Antibody Fv replacements against the ribonuclease P protein component

The target is the ribonuclease P protein component from Gammaproteobacteria: MPWRVWGALRVNNQVKWGTEPSRNPVDACLPRQVRLRRAGDFRNLFARPAISVDACFAVRARRNGDQPARLGLAVSKKCARRAVDRNRIKRVVRESFRCRRHRLHGIDLVVVCRQRAVTLPNSRLFPSLTAHWKRLCATS

The starting binder is an antibody Fv: VH: QVQLVQSGAEVKKPGASVKVSCKASGYNLTEYAIHWVRQAPGQGLEWMGRILMAGGITKYAPRLQDRVTMTRDTSTSTVYMELSSLRSEDTAVYYCASTTNDNSYWGQGTTVTVSS VL: DVVMTQSPLSLPVTLGQPASISCKSSQSLLDSDSNKFLNWFQQRPGQSPRRLIYQISKRQPGVPDRFSGSGSGTDFTLKISRVEAEDVGVYYCLQQGPISLLFGQGTRLEIK

Co-folded model of the target and the binder:
């Protein structure tokens, strides 16, 4: 299990987690330093098995030492043919991450969009992402 | 020039508390963790805990979690470590540190002496 | 419960001769990313620790090339190819996790 110490040993830990995304001022964009942008980072994360999967998303992750969490997005045309759908999914994932990223400290991650996500409203996507974040946090 | 500057030496009696500050200059700590590490005379380094500047999220070493509290003031780029119910075994130099893949910054150390 | 164990704990060395310090992790799995974040620190008398090596083998900027790190799995080594008088001090290995720092006991290097 590639995340063995992190995932398996933390299943029973209780992590207190806020129920709602933070309501930040309009200037609360994701900083550039918390985005995965290099092809090498994506290749490294895709060489690993997904560590959290549901109908909407698959998440791949690695430890980054003692650095802020970084987010990469993989929203292909195969997942969402229309650009407006891809942009909606990206925006939802980024907003969910922005609100909770400090609890993900030390982790680089890629969120892969699955086709089901496109058919669901945002009200269904946010709980899915929160569950993914909670599973990742349980290992810290 | 990046520095972590700590408050000065303290002499305390058993049962008292001490609060050590660590101020960053030339370095924006907003996205990073600050660790506290202590070193008793003639001994090695002991991790006490860390605080994330954003959100103030803490984690403490299990041996110390009942007695240590870490806080931060983002407006002054300062973190604080408070250790209560002091014992003679708490006599040590206390360091704050920020150690990432790219950078390793340590405060100058704060000597805390606990004696009757 | 991961413990980092250094050997030797005391290392007297003749000037100009090589030195080697071992650090072993009590529990190290090849599938653990945490072992990749192995560091070496030097602490000169009366000073704060200074990082020499990060990510097992990468030298911090300004660190002389006579310092090198290597290792994998549970076993890690710091080498000094030719010891100089300024190298006197205590050397620590450190495994840096996303939350905690795990230090070895330290190795005191002295000129004999």
């Amino acid at each position: 299990m590639p995340w063995r110490v992190w995932g398996a040993l933390r299943v029973n830990n209780q992590v207190k987690w806020g129920t709602e995304p933070s309501r930040n001022p309009v200037d609360a964009c994701l900083p550039r330093q918390v985005r995965l942008r290099r092809a090498g980072d994506f290749r490294n994360l895709f060489a690993r098995p997904a560590i959290s999967v549901d109908a909407c998303f698959a998440v791949r992750a690695r430890r980054n030492g003692d650095q802020p969490a970084r987010l990469g997005l993989a929203v292909s045309k195969k997942c969402a043919r229309r650009a407006v759908d891809r942009n909606r999914i990206k925006r939802v994932v980024r907003e969910s991450f922005r609100c909770r990223r400090h609890r993900l400290h030390g982790i680089d991650l890629v969120v892969v969009c699955r086709q089901r996500a496109v058919t669901l409203p945002n009200s269904r996507l946010f709980p899915s992402l929160t569950a993914h974040w909670k599973r990742l946090c349980a290992t810290s | 020039q990046v520095q972590l500057v700590q408050s000065g030496a303290e002499v305390k009696k058993p049962g008292a508390s001490v609060k050590v500050s660590c101020k960053a200059s030339g370095y924006n700590l907003t996205e990073y963790a600050i660790h506290w590490v202590r070193q008793a005379p003639g001994q090695g380094l002991e991790w006490m805990g860390r605080i994330l500047m954003a959100g103030g999220i803490t984690k403490y070493a299990p041996r110390l979690q009942d007695r240590v509290t870490m806080t931060r003031d983002t407006s002054t780029s300062t973190v604080y470590m408070e250790l209560s119910s002091l014992r003679s075994e708490d006599t040590a130099v206390y360091y704050c540190a920020s150690t990432t893949n790219d950078n390793s910054y340590w405060g100058q150390g704060t000597t805390v002496t606990v004696s009757s | 419960d991961v413990v980092m164990t250094q050997s030797p704990l005391s290392l007297p060395v003749t000037l100009g001769q090589p030195a080697s310090i071992s650090c072993k992790s009590s529990q190290s799995l090849l599938d653990s990313d945490s072992n990749k974040f192995l560091n070496w620190f030097q602490q000169r008398p009366g000073q704060s620790p200074r990082r020499l090596i990060y990510q097992i083998s990468k030298r911090q900027p300004g660190v002389p090339d006579r310092f090198s790190g290597s290792g994998s799995g549970t076993d890690f080594t710091l080498k000094i190819s030719r010891v100089e008088a300024e190298d006197v001090g205590v050397y620590y290995c450190l495994q840096q996790g996303p939350i905690s720092l795990l230090f070895g006991q330290g190795t005191r290097l002295e000129i004999k």

Numbering runs sequentially along each chain, and residues without a heavy-chain or light-chain label are the target's. The site runs from strand residues Arg62 and Arg63 through the Asn64 to Pro68 loop, and takes in Arg48, a helical patch from Arg101 to Arg103, and His105. All structures and outcomes here are computed, with no experiment behind them.

At the start, the light-chain loops meet Arg48 and the stretch from Arg63 to Asp66. The heavy-chain loops share the central target loop and also cover the helical patch.

1. Introduced into this binder, heavy-chain E31D + light-chain Q96I is a predicted improvement for binding. The shorter heavy-chain Asp31 keeps the salt bridge to Arg101 and now also rests against Pro68. Light-chain Gln96 lies against Asp66, whereas the isoleucine sits on Gly65 and hydrogen-bonds to Arg63 through its backbone. The binder resettles, with heavy-chain Asn101 trading its bond to Asn64 for a backbone pairing with Gly65, and heavy-chain Asp102 gaining a bond to Gln67. Neither replacement can be credited alone, and both go into the new reference.

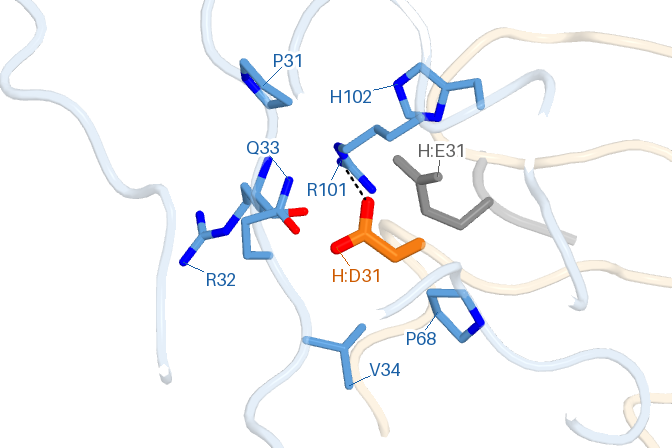
Heavy-chain E31D, with the old side chain gray, the new one orange, and target residues including Pro68 and Arg101 blue. These views use one predicted model apiece and draw its polar contacts as dashes; the text goes by what most predictions agree on, which may be fewer bonds.

2. The light-chain D33E variant's engagement with the target likely remains steady. Light-chain Asp33, salt-bridged to Arg48 in the starting design, only grazes Arg48 and Arg62 in the reference. The longer glutamate leans on Arg48 and hydrogen-bonds to Asn44, perhaps paying for these contacts in lost flexibility. The reference is unchanged.

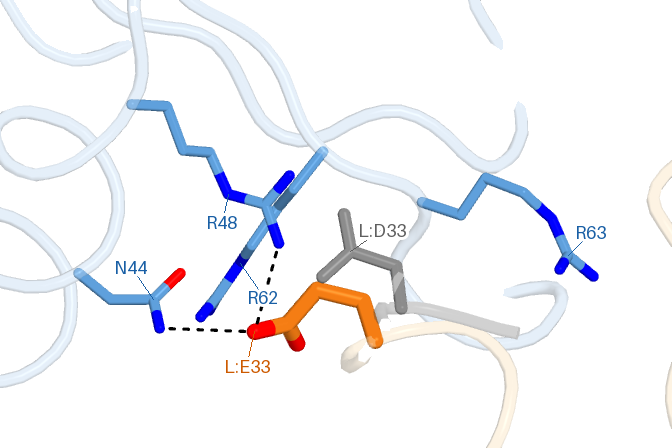
Light-chain D33E with target Asn44, Arg48, Arg62 and Arg63.

3. In mutant heavy-chain G55H + light-chain G97Y, predicted binding is diminished. The histidine reaches His102, where glycine has no lasting contact. The tyrosine lies against Arg63 and hydrogen-bonds to it, replacing a bond from the glycine backbone. Meanwhile the heavy-chain bonds to Gly65 and Gln67 gained in mutant 1 disappear, so the added bulk may disturb the hold on the loop. Both glycines stay.

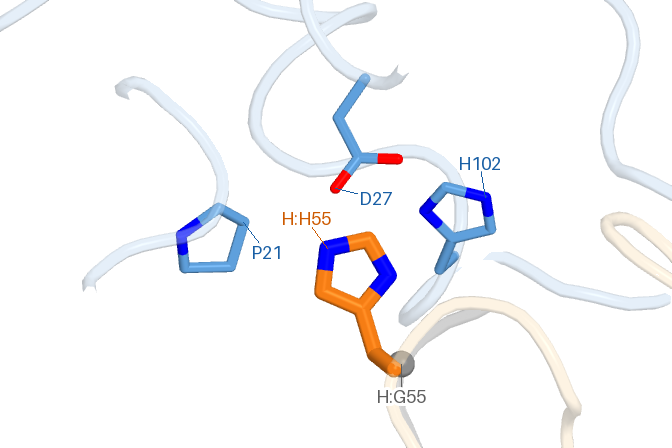
Heavy-chain G55H with target Pro21, Asp27 and His102, the old binder overlaid on the new pose.

4. Given heavy-chain N101H + light-chain D33Y, modelled binding stays level. The histidine keeps the asparagine's backbone pairing with Gly65, a bond that needs no particular side chain. The tyrosine spreads over Ala61, Arg62 and Arg63, far more than the aspartate reaches, and the binder moves. The extra contact brings no evident benefit, so the reference stands.

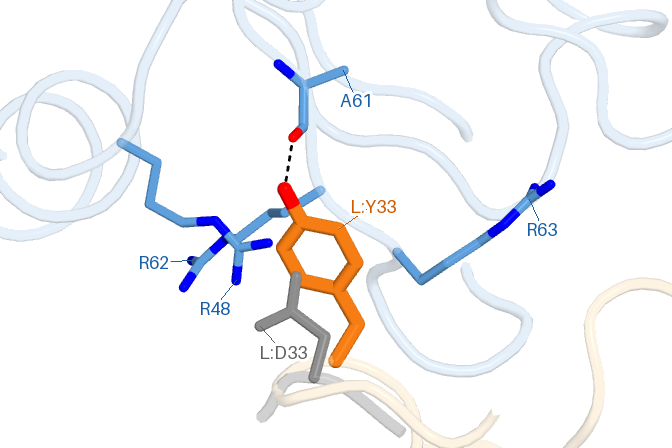
Light-chain D33Y with target Arg48, Ala61, Arg62 and Arg63, the old binder overlaid on the new pose.

5. Heavy-chain D31N + H35R + A54Q is a large predicted setback for binding. In the reference, these positions supply the Arg101 salt bridge, a hydrogen bond to Asp66 and a contact with His102, respectively. The mutant cannot be placed reliably on the target, so its contacts are unknown. Losing an acid beside an arginine or crowding the interface with longer side chains could each be responsible. None is kept.

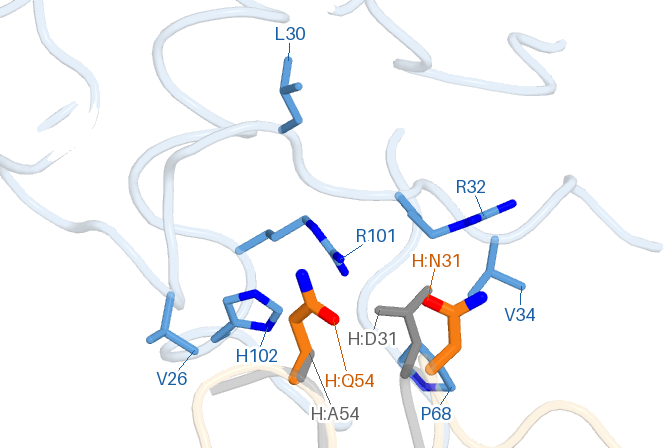
Heavy-chain D31N + A54Q with target Pro68, Arg101 and His102, the mutant overlaid on the earlier design's pose.

6. With heavy-chain D102Y + light-chain D33F + light-chain I96V, engagement with the target likely fades. The tyrosine gives up the aspartate's hydrogen bond to Gln67 and hardly reaches that residue. The valine touches Gly65 and Asp66 but lacks the isoleucine's backbone bond to Arg63. The phenylalanine turns a marginal contact into a broad one, spanning Ile51, Ala61 to Arg63, and Thr139. That apparently does not make up for the lost bonds, and the reference holds.

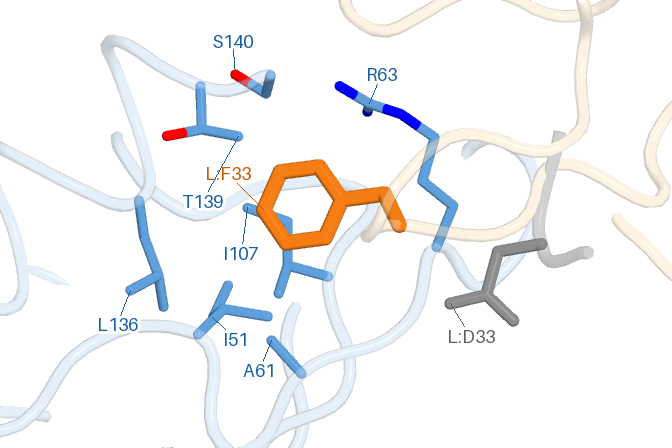
Light-chain D33F with target Ile51, Ala61, Arg63 and Thr139, the old binder overlaid on the new pose.

7. Mutant heavy-chain D31G + light-chain F37Y has diminished binding in the model. Glycine loses the Arg101 salt bridge and most of the contact with Pro68. The tyrosine covers Arg63 to Gly65 as phenylalanine does and adds a hydrogen bond to the Arg63 backbone, while the binder changes position. The missing salt bridge is a plausible cost, but the two effects cannot be separated. Neither replacement is retained.

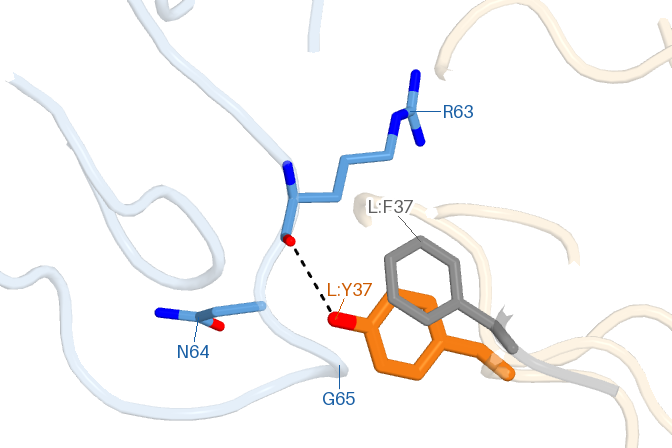
Light-chain F37Y with target Arg63, Asn64 and Gly65.

8. Given light-chain D31E, binding is expected to stay level. This aspartate, distinct from heavy-chain Asp31, only brushes Arg48. Glutamate extends to Arg63, lying against it and hydrogen-bonding to its backbone. As in mutant 2, a longer acid in this loop finds new partners without a net gain, and it is not adopted.

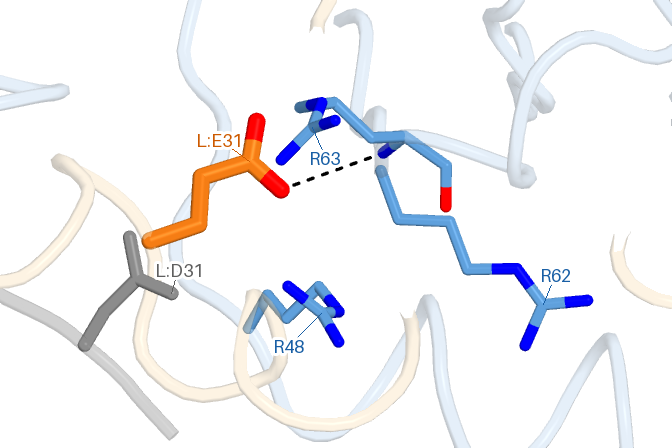
Light-chain D31E with target Arg48, Arg62 and Arg63.

9. Introduced into the reference, light-chain D33F + I96R is a major setback for computed binding. The phenylalanine settles on Arg62 and Arg63, where the aspartate makes little contact. The arginine bonds to the Gly65 backbone in place of the isoleucine's bond to Arg63. The binder shifts, and heavy-chain Asn101 loses its own pairing with Gly65. A long, charged side chain may fit poorly against this loop, though it is not tested alone. The mutant is discarded.

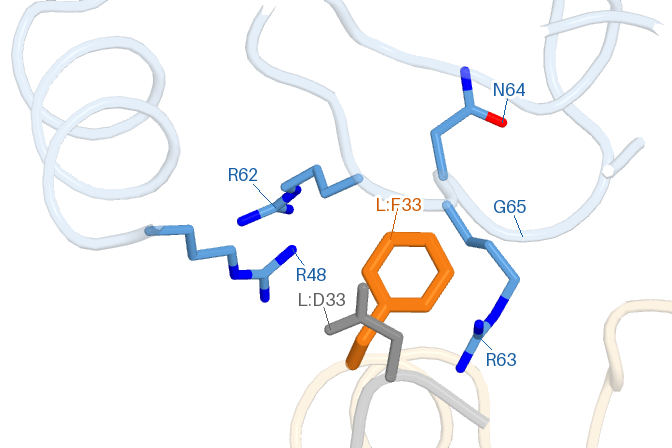
Light-chain D33F with target Arg48 and Arg62 through Gly65.

10. The light-chain F37W variant's hold on the target likely weakens. Tryptophan covers the same Arg63, Asn64 and Gly65 as phenylalanine, and heavy-chain Asp102 even gains a backbone bond to Gln67. The contacts do not explain the decline, although the larger ring may fit less comfortably. Phenylalanine stays.

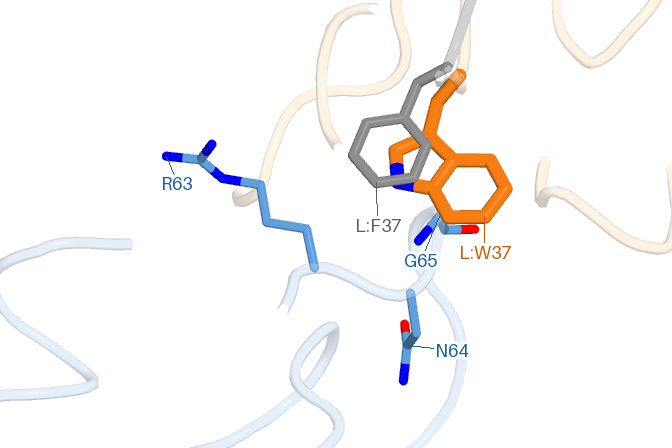
Light-chain F37W with target Arg63, Asn64 and Gly65.

11. In mutant heavy-chain G55D, predicted binding is enhanced. The glycine has no consistent partner, and the aspartate only skims His102 and Arg103. Elsewhere, heavy-chain Asp102 gains a backbone bond to Gln67, but mutant 10 shows that this is no guarantee of improvement. A reasonable inference is that negative charge suits the basic helical patch even without a direct salt bridge. This mutant becomes the reference.

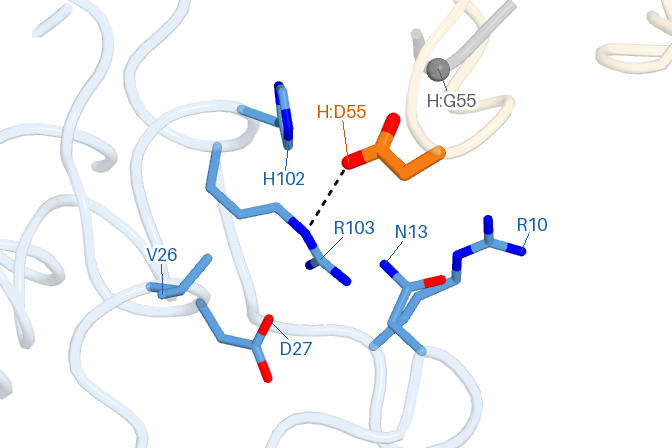
Heavy-chain G55D with target residues including Arg10, His102 and Arg103.

12. Given heavy-chain D102Y + light-chain I96L + light-chain I99G, modelled binding drops. The tyrosine still touches Gln67 but loses the aspartate's hydrogen bonds to it. Leucine stays on Gly65 without the backbone bond to Arg63, and the binder repositions. Light-chain position 99 makes no lasting contact before or after. The losses echo mutant 6, again with no single cause isolated, and the reference is kept.

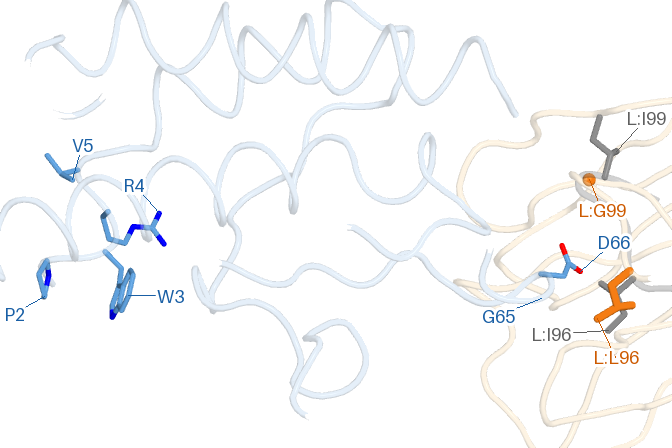
Light-chain I96L + I99G with target residues including Trp3, Gly65 and Asp66.

13. Light-chain D33E + F37L is an expected setback for binding. In the current reference, light-chain Asp33 again forms a salt bridge with Arg48, and glutamate preserves it. Leucine reaches Arg63 and Gly65 but misses Asn64, which the phenylalanine covers. As the binder moves, heavy-chain Arg50 gains a salt bridge to Asp66, while heavy-chain Asp31 leaves Pro68 and heavy-chain Thr100 leaves Asp66 and Gln67. A flat ring may seat the loop better, and neither replacement goes forward.

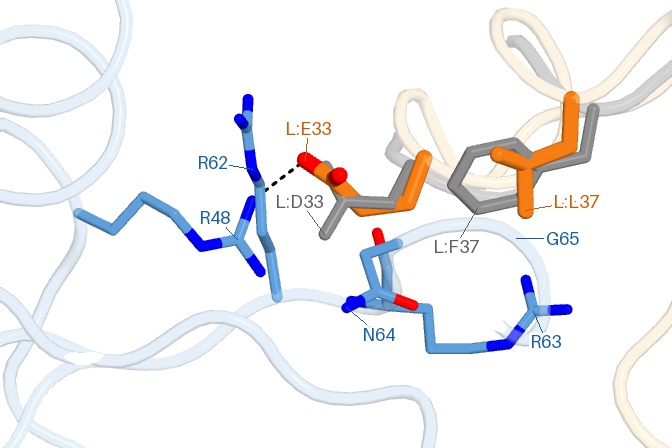
Light-chain D33E + F37L with target Arg48 and Arg62 through Gly65.

14. The light-chain F37V + I99G variant's engagement likely fades. Valine scarcely reaches Arg63 and Gly65, leaving most of the phenylalanine's footprint empty, while light-chain position 99 remains off the interface. The missing ring is the visible loss, though a new glycine could also loosen its own loop. The reference does not change.

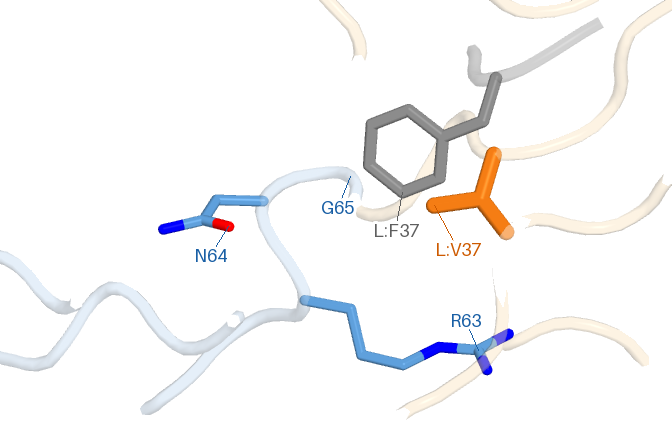
Light-chain F37V with target Arg63, Asn64 and Gly65.

15. In mutant heavy-chain D102K + light-chain D31T + light-chain P98E, predicted binding is preserved. Lysine touches Gln67 without the aspartate's hydrogen bonds and brings positive charge near Arg70. Threonine drops a faint contact with Arg48, while glutamate keeps the proline's contact with Arg63 and adds Ser140. Gains and losses may cancel, but the bonds from heavy-chain Asp102 to Gln67 do not look indispensable. The reference remains in place.

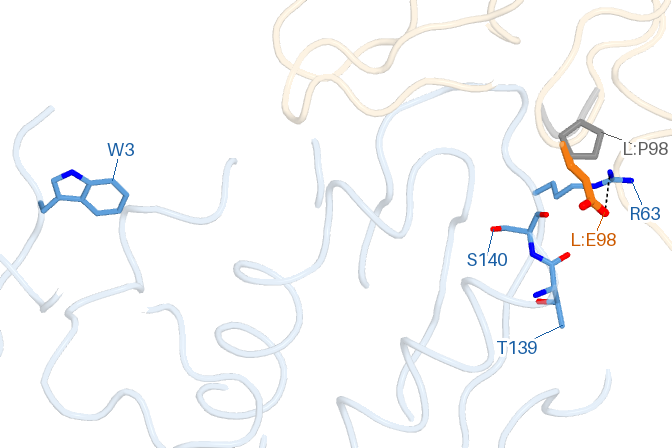
Light-chain P98E with target Trp3, Arg63, Thr139 and Ser140.

16. Given light-chain I96N, computed binding drops sharply. Asparagine hydrogen-bonds to the Gly65 backbone but loses the isoleucine's close fit against that residue and its backbone bond to Arg63. Heavy-chain Asp102 also loses part of its hold on Gln67. Since this replacement comes alone, it is good evidence that a well-fitted nonpolar side chain serves better here than a polar one. Isoleucine stays.

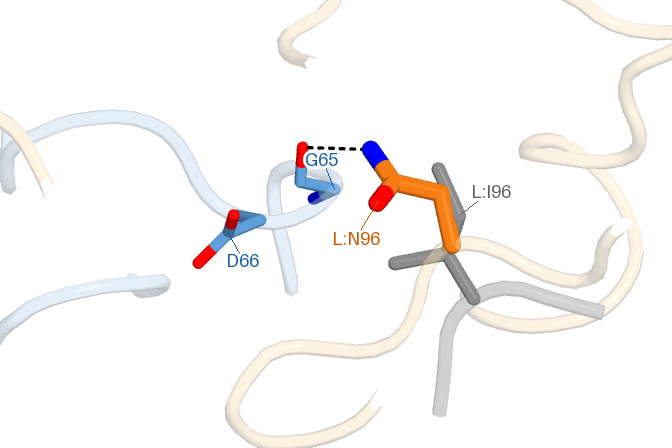
Light-chain I96N with target Gly65 and Asp66.

17. Introduced into the reference, heavy-chain I57D + heavy-chain T100V + light-chain L101W is a predicted improvement for binding. The aspartate loses the isoleucine's slight contact with Arg103. Valine only grazes Gln67, where threonine rests on both Asp66 and Gln67. Tryptophan just reaches Asp66, which leucine does not. The binder resettles: heavy-chain Thr99 gains a backbone bond to Gln67 and light-chain Asp31 meets Arg63, while heavy-chain Asn101 releases Gly65 and heavy-chain Asp102 loosens from Gln67. The replaced residues' own contacts do not explain the gain, which may reflect the new seating or the added negative charge. All three are carried forward.

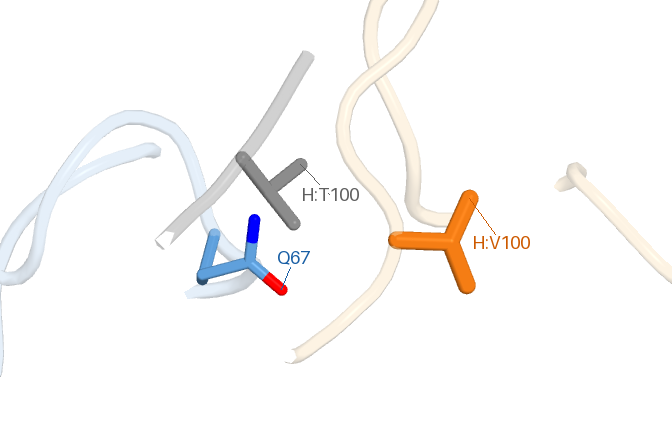
Heavy-chain T100V with target Gln67, the old binder overlaid on the new pose.

Mutant 17 is the best design overall, with far better predicted binding than the start and a confidently modelled interface. It carries heavy-chain E31D + G55D + I57D + T100V and light-chain Q96I + L101W: VH: QVQLVQSGAEVKKPGASVKVSCKASGYNLTDYAIHWVRQAPGQGLEWMGRILMADGDTKYAPRLQDRVTMTRDTSTSTVYMELSSLRSEDTAVYYCASTVNDNSYWGQGTTVTVSS VL: DVVMTQSPLSLPVTLGQPASISCKSSQSLLDSDSNKFLNWFQQRPGQSPRRLIYQISKRQPGVPDRFSGSGSGTDFTLKISRVEAEDVGVYYCLQIGPISWLFGQGTRLEIK

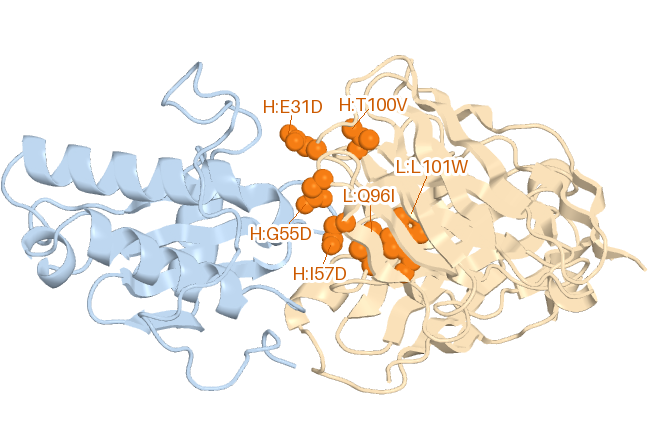
The whole final complex, with the target pale blue, the binder pale orange, and side chains that differ from the start as orange spheres.

The predictions favor a close fit along the target's Arg63 to Pro68 stretch. Light-chain Phe37 covers Arg63 to Gly65, light-chain Ile96 sits on Gly65, and light-chain Pro98 meets Arg63. Heavy-chain His35 hydrogen-bonds to Asp66, and heavy-chain Tyr32 rests on Pro68. Heavy-chain positions 99 and 101 hold Gln67 through their backbones, so loop placement probably matters more there than side-chain identity.

Around that core, the models favor acids facing the target's arginines: heavy-chain Asp31 at Arg101, light-chain Asp31 at Arg63, light-chain Asp33 at Arg48, and heavy-chain Asp55 near Arg103. Only the last has a benefit shown in isolation, and the two light-chain acids tolerate some replacement. Nonpolar side chains at heavy-chain positions 52 and 54 meet His105 and His102.

The predictions argue most clearly against altering light-chain Phe37 or light-chain Ile96. Every mutant that replaces either fares worse, though most carry other changes too, and the steepest of these falls come with asparagine or arginine in place of the isoleucine. Mutants that remove the acid at heavy-chain position 31 also lose ground. Finally, extra contact is a poor guide by itself: aromatic rings at light-chain position 33 touch more of the target, yet no mutant carrying one improves predicted binding.